Client: What surface does the binder cover? The target is a four helix bundle protein from Sandaracinus amylolyticus, possibly just one domain of it.

Target: MSGNEGVLDVEVVAERAVARLGENAERLRTRSRWLADQVERAAGSLLLNLGEQRHNARGNRRLRLETAAGSASELRSALRFARLYRHLDAAVCEEIDRDLDRVLAMIWRMRRRCGA

Starting minibinder: MSKEEKKSFEKMVEFQLKWFKEEVKNGKANKEEVETAIFEAKEHVKKGLAKQSDVDVLKELLKKVE

A model of the two together, with the target as the first chain:
Amino acid sequence: MSGNEGVLDVEVVAERAVARLGENAERLRTRSRWLADQVERAAGSLLLNLGEQRHNARGNRRLRLETAAGSASELRSALRFARLYRHLDAAVCEEIDRDLDRVLAMIWRMRRRCGA
Amino acid sequence: MSKEEKKSFEKMVEFQLKWFKEEVKNGKANKEEVETAIFEAKEHVKKGLAKQSDVDVLKELLKKVE
């Protein structure tokens, strides 16, 4: 798999992050209903906007990517909260945060291509 | 924590307050949840991530759960 591991589609990385949040959703909701609601909404928004940008004209594509970046940032903040108060394991939060950091970097590159 | 990260965290705190206002209004909040939120807000104030007014709002909401 060495040839394919170096480049992943942004949706693949985002879906991996959201899947791991989903694996921990019940634990999070048991500890913090408001935070679980925030995570659920932001995760849905992230995936929706990443999927929709593929079908939009350049201007709308940029808006969709900006919205997705905002949602990824919200998820990172929620993970900081969950880690701080031990609503989720620190290792789990770090793994998901690394994927979200990668998603933000990929979105940044995609936005430059839209506007360049 | 960067300036952008602090701003994002502060927006999350605003979401938390709005969320509890709605849950208390609708009779869905319980005392334990509000008390936990108060504890968290106090810790955030100590760290410069929230305002004392955020804590005060939650304390007023707690009275309405009773």
């Amino acid at each position: 798999m060495s040839g394919n591991e170096g480049v992943l589609d942004v949706e693949v990385v985002a879906e991996r992050a959201v899947a791991r949040l989903g694996e921990n959703a019940e634990r999070l909701r048991t500890r913090s209903r408001w935070l679980a609601d925030q995570v659920e909404r932001a995760a849905g928004s992230l995936l929706l906007n990443l999927g929709e940008q593929r079908h939009n004209a350049r201007g709308n594509r940029r808006l969709r990517l900006e919205t997705a970046a905002g949602s990824a940032s919200e998820l990172r903040s929620a993970l900081r909260f969950a880690r701080l108060y031990r609503h989720l394991d620190a290792a789990v939060c770090e793994e998901i945060d690394r994927d979200l950091d990668r998603v933000l970097a990929m979105i940044w590159r995609m936005r430059r291509r839209c506007g360049a | 924590m960067s300036k952008e990260e602090k701003k994002s965290f502060e927006k999350m705190v605003e979401f938390q307050l709005k969320w509890f206002k709605e849950e208390v209004k609708n009779g869905k909040a319980n005392k334990e949840e509000v008390e936990t939120a108060i504890f968290e807000a106090k810790e955030h104030v100590k760290k410069g991530l929230a305002k004392q007014s955020d804590v005060d709002v939650l304390k007023e909401l707690l009275k309405k759960v009773e």

Consultant: It lies across two target helices. One presents Trp34, flanked by Arg33, Asp37, Gln38 and Arg41; the other presents Ser77, Arg80, Phe81 and Tyr85. All the structures and outcomes here are computed, not measured.

Client: What about arginine in place of the binder's Glu5, phenylalanine in place of Glu33 and leucine in place of Glu40?

Consultant: The first two glutamates pair with the target's Arg80 and Arg33, and the third rests on its Phe81 and Tyr85. Predicted binding is far weaker, with no reliable pose. Removing two salt bridges and putting a positive charge near Arg80 may explain it. The starting design remains the parent, the best design so far, on which each step builds.

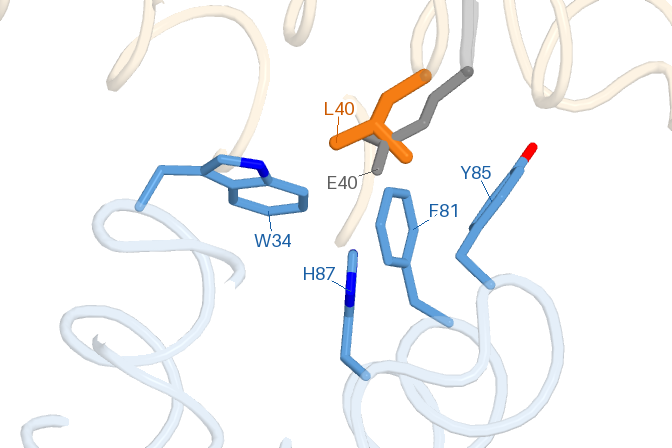
Leucine (orange, new) in place of Glu40 (gray, old), overlaid on the parent's pose near target Phe81 and Tyr85 (blue). The close-ups each come from a single predicted structure, whose polar contacts are dashed; only those that persist from model to model count as bonds in the text.

Client: And histidine in place of Phe9, glutamine in place of Met12 and serine in place of Phe15?

Consultant: Together these cover the target's Trp34, Phe81 and their neighbors. Predicted affinity decreases sharply, and the binder has no dependable placement. Polar side chains probably cover those rings poorly.

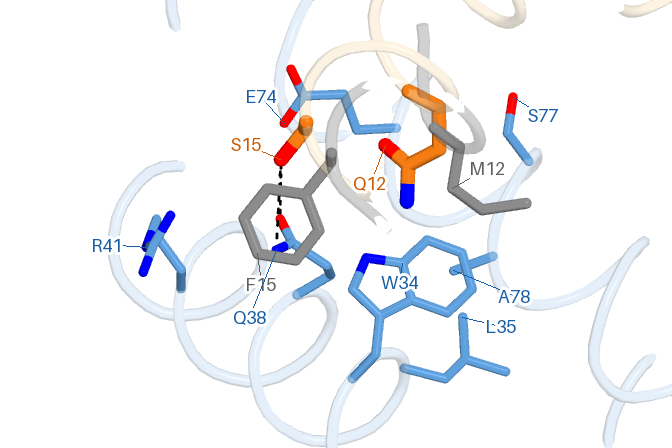
Glutamine in place of Met12 and serine in place of Phe15, near target Trp34, Gln38 and Ala78.

Client: Aspartate in place of Glu5, leucine in place of Phe9 and glutamine in place of Glu40?

Consultant: The originals meet the target's Arg80, Phe81 and Tyr85. Predicted binding is about the same, so the parent stays. Asp5 keeps the salt bridge, Leu9 lies against target Ser77, Arg80 and Phe81, and Gln40 still touches Tyr85. Preserving the essential chemistry seems enough.

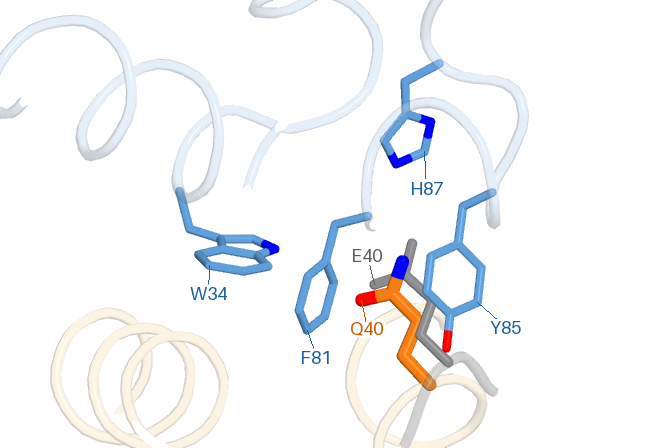
Glutamine in place of Glu40, beside target Phe81 and Tyr85.

Client: Glutamine in place of Ser8, tyrosine in place of Phe9 and valine in place of Glu40?

Consultant: Ser8 hydrogen-bonds to the target's Ser77, while the other two share its Phe81. This step is computed to be strongly unfavorable. Gln8 touches target Ser73, Tyr9 meets Arg80 and Phe81, and Val40 keeps both aromatic neighbors. Hydrogen bonds to Ser77 and Tyr85 vanish, which may contribute, but no single swap can be blamed.

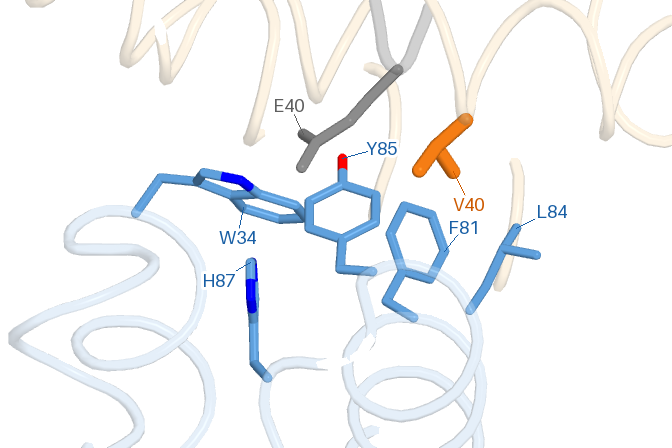
Valine in place of Glu40, beside target Phe81 and Tyr85.

Client: Asparagine in place of Phe15, with tryptophan in place of Lys47?

Consultant: Phe15 lies against the target's Trp34, Gln38 and Arg41; Lys47 only grazes its Leu84. Predicted affinity hardly moves, and neither swap is kept. Asn15 makes little contact, while Trp47 covers target Leu84 and Tyr85, so a gain may offset a loss.

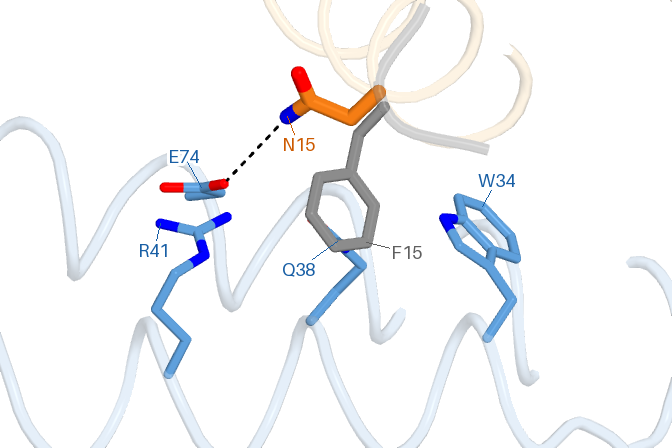
Asparagine in place of Phe15, near target Trp34, Gln38 and Arg41.

Client: Valine in place of Glu23, methionine in place of Glu33 and leucine in place of Phe39?

Consultant: Both glutamates pair with the target's Arg33, and Phe39 touches its Tyr85. The variant is much less likely to bind, by the model, and finds no convincing pose. Leaving Arg33 without either acidic partner is a plausible cause.

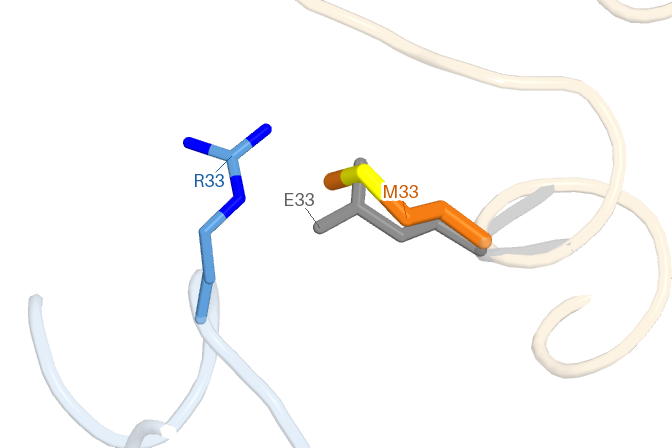
Methionine in place of Glu33, overlaid on the parent's pose beside target Arg33.

Client: Glutamine in place of Ser8, with tyrosine in place of Phe15?

Consultant: That exchanges the hydrogen-bond partner of target Ser77 and the ring beside target Trp34, Gln38 and Arg41. Predicted binding is stronger, making this the new parent. Gln8 reaches target Ser73, Tyr15 stays against Trp34 and Gln38, and the binder's Met12 also meets Gln38. A ring with a polar tip may suit this partly polar edge, though the swaps share the credit. Gln8 alone now seems an unlikely cause of the earlier drop.

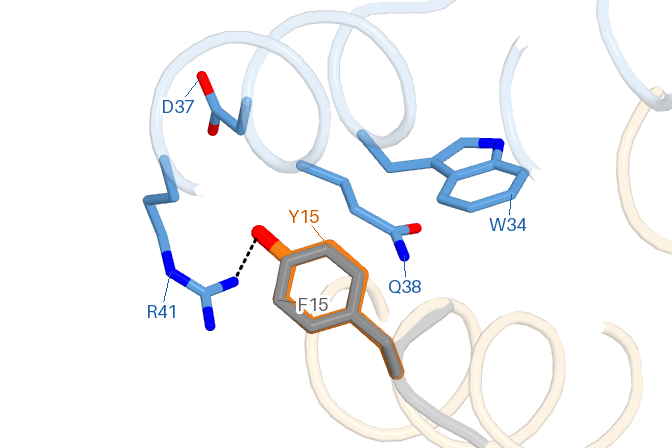
Tyrosine in place of Phe15, beside target Trp34, Gln38 and Arg41.

Client: Glycine in place of Met12, with threonine in place of Tyr15?

Consultant: Met12 spans both target helices, from Trp34 and Gln38 to Ser77, Ala78 and Phe81; Tyr15 adjoins the first two. Predicted affinity decreases steeply. Gly12 scarcely reaches the target, and Thr15 retains only Gln38. The binder's Gln8 gains hydrogen bonds, but these apparently cannot make up for a hollow center, and glycine may also loosen the helix.

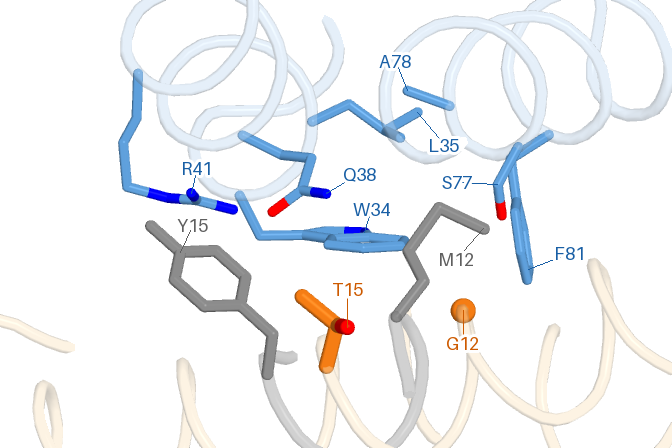
Glycine in place of Met12 and threonine in place of Tyr15, near target Trp34, Gln38 and Phe81.

Client: Asparagine in place of Phe9, tyrosine in place of Met12 and glutamate in place of Tyr15?

Consultant: These again cover the target's Trp34 and Phe81. The combination is computed to be highly unfavorable, and the pose is uncertain. Tyrosine may crowd the central groove while its neighbors give up hydrophobic surface.

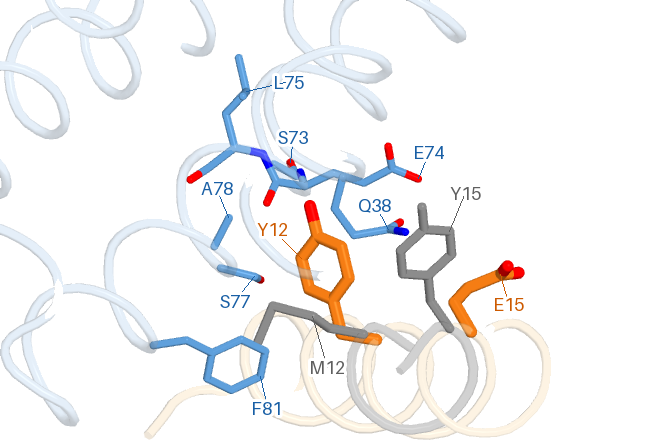
Tyrosine in place of Met12 and glutamate in place of Tyr15, near target Gln38, Ser77 and Phe81.

Client: Leucine in place of Met12, methionine in place of Gln16 and glutamine in place of Glu40?

Consultant: Met12 fills that groove and Gln16 touches target Trp34. Glu40 rests on target Phe81 and Tyr85, and in this parent also hydrogen-bonds to His87. Predicted affinity increases, and all three swaps carry forward. Leu12 nestles among target Trp34, Leu35, Gln38 and Phe81, Met16 lies on Trp34, and Gln40 keeps the aromatic contacts without the His87 bond. The binder's Tyr15 gains a hydrogen bond to the backbone of target Gln38. Better hydrophobic fit around Trp34 is a likely reason, though no swap is isolated.

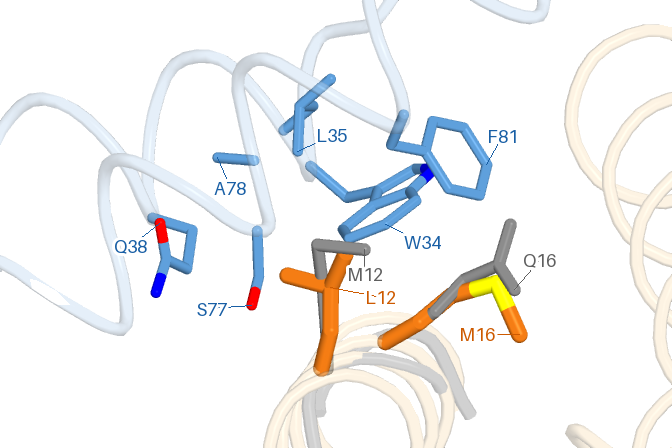
Leucine in place of Met12 and methionine in place of Gln16, near target Trp34, Leu35 and Phe81.

Client: Threonine in place of Asn30, with alanine in place of Lys31?

Consultant: Neither has a lasting contact with the target. Predicted binding is essentially unchanged, so the parent stands. The replacements also stay clear, which probably explains it.

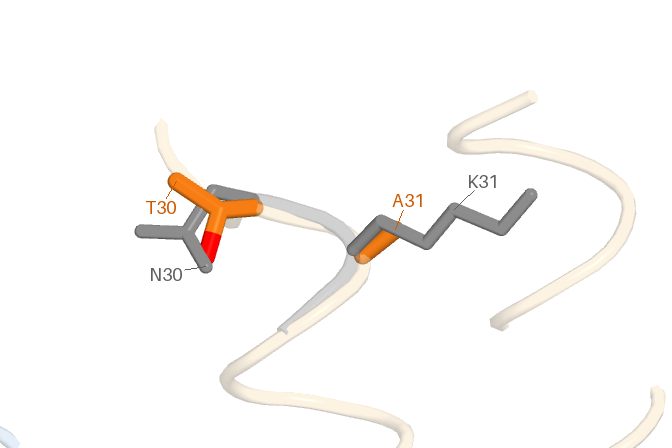
Threonine in place of Asn30 and alanine in place of Lys31, with no target residue close enough to draw.

Client: Isoleucine in place of Val13, with lysine in place of Glu60?

Consultant: Both lie outside the interface. The step is computed to be neutral and is not kept. Ile13 just brushes target Phe81, seemingly too lightly to matter, and Lys60 stays away.

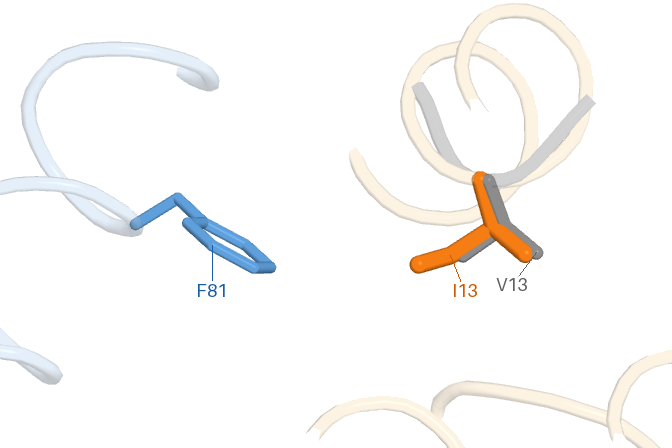
Isoleucine in place of Val13, near target Phe81.

Client: Lysine in place of Glu14, with glutamine in place of His44?

Consultant: Glu14 makes no regular contact; His44 leans on target Phe81 and Tyr85 and hydrogen-bonds to the latter. The variant is about as likely to bind, by the model, so the parent stays. Gln44 preserves that bond, and the binder's Glu43 adds another to Tyr85, perhaps compensating for lost packing.

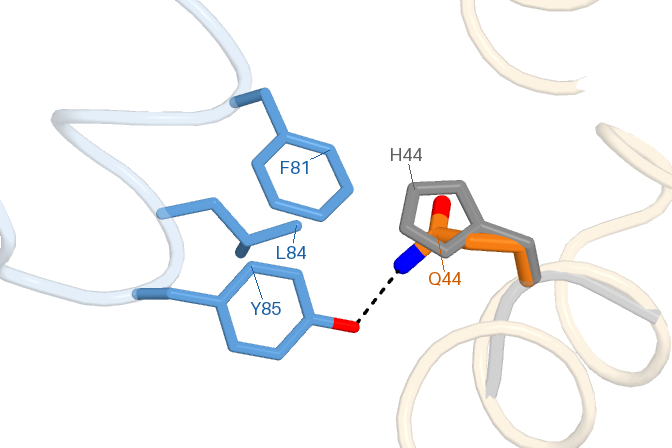
Glutamine in place of His44, beside target Phe81, Leu84 and Tyr85.

Client: Arginine in place of Phe20, with methionine in place of Glu33?

Consultant: Phe20 sits against the target's Trp34, and Glu33 pairs with its Arg33. Predicted binding is much weaker. The binder adopts another pose, with Arg20 bonding to target Ser73 and Met33 touching Trp108. Losing a ring contact and a salt bridge together probably unseats it.

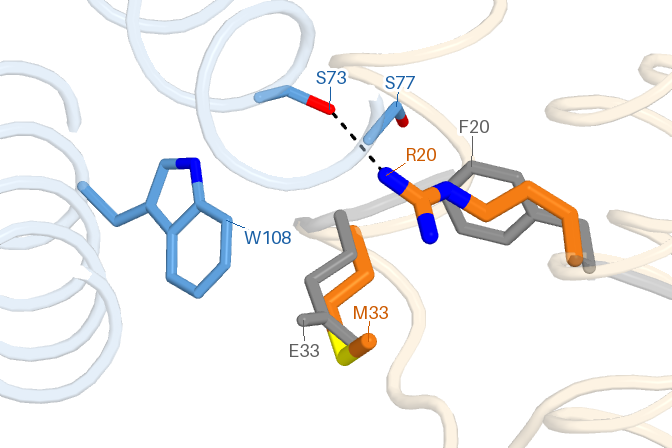
Arginine in place of Phe20 and methionine in place of Glu33, with the parent overlaid on the new pose near target Ser73 and Trp108.

Client: Threonine in place of Ser2, with isoleucine in place of Val13?

Consultant: Neither engages the target steadily. Predicted affinity stays level, and the parent is retained. Thr2 remains clear and Ile13 again skims target Phe81, so little seems to change.

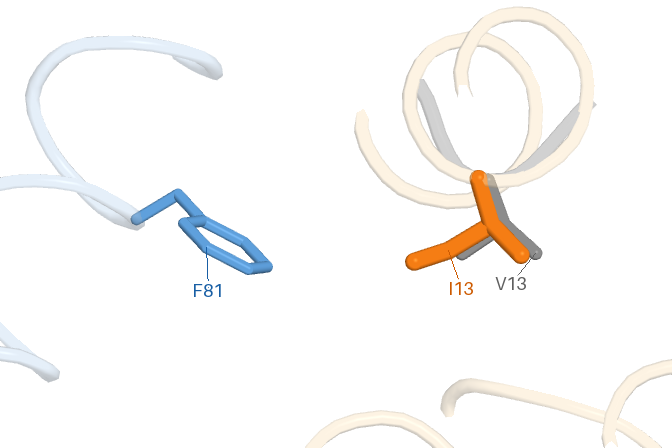
Isoleucine in place of Val13, alongside target Phe81.

Client: Threonine in place of Ser2, alanine in place of Glu4 and glutamine in place of His44?

Consultant: Only His44 holds the target, at Phe81 and Tyr85. Predicted affinity decreases greatly. Gln44 still bonds to Tyr85, while the binder's Tyr15 loses its hydrogen bond to target Gln38. Thr2 and Gln44 each appeared in neutral steps, pointing to Ala4 or the combination, but the contacts do not explain so large a drop.

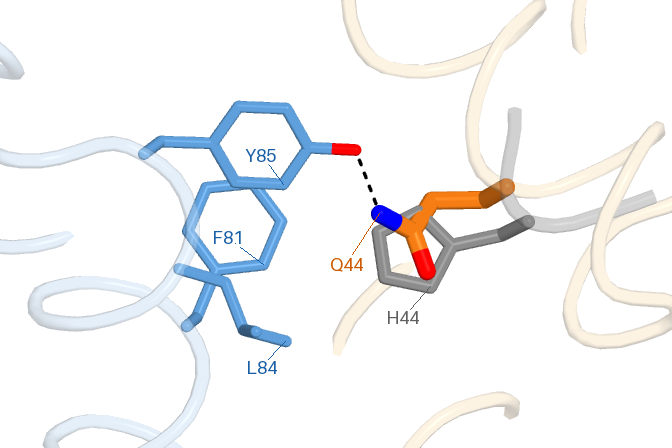
Glutamine in place of His44, near target Phe81 and Tyr85.

Client: Which design is best overall?

Consultant: The one carrying Gln8, Leu12, Tyr15, Met16 and Gln40. Its predicted binding is stronger than the starting design's, and its interface is modelled with confidence.

Final sequence: MSKEEKKQFEKLVEYMLKWFKEEVKNGKANKEEVETAIFQAKEHVKKGLAKQSDVDVLKELLKKVE

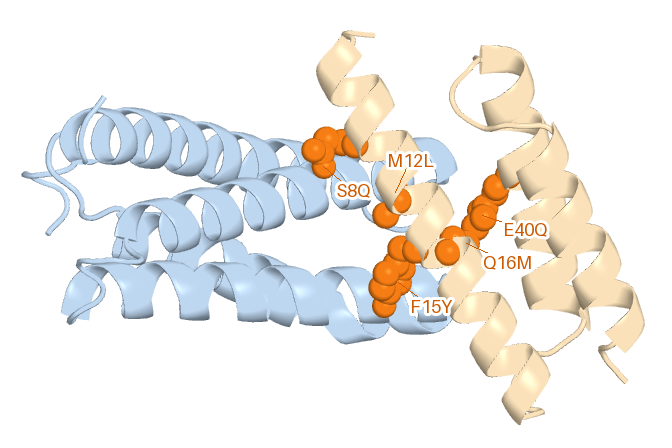
The final complex, with the target pale blue, the binder pale orange and side chains that differ from the start as orange spheres.

Client: So what does this target want from a binder?

Consultant: The predictions favor a hydrophobic center with polar edges, although every step combines swaps. Binder position 12 suits a medium nonpolar side chain, such as leucine, between target Trp34 and Phe81. The binder's Tyr15, Met16, Trp19 and Phe20 surround Trp34, with Trp19 also bonding to target Asp37, and position 9 takes phenylalanine or leucine.

At the edges, the predictions favor acids at binder positions 23 and 33 for target Arg33, and at 5 for target Arg80. Gln8 suits the spot by target Ser73, and Gln40 and His44 combine packing with hydrogen bonds to target Tyr85. They disfavor stripping the salt bridges or making several central residues small or polar at once, and even swaps outside the interface are not reliably harmless.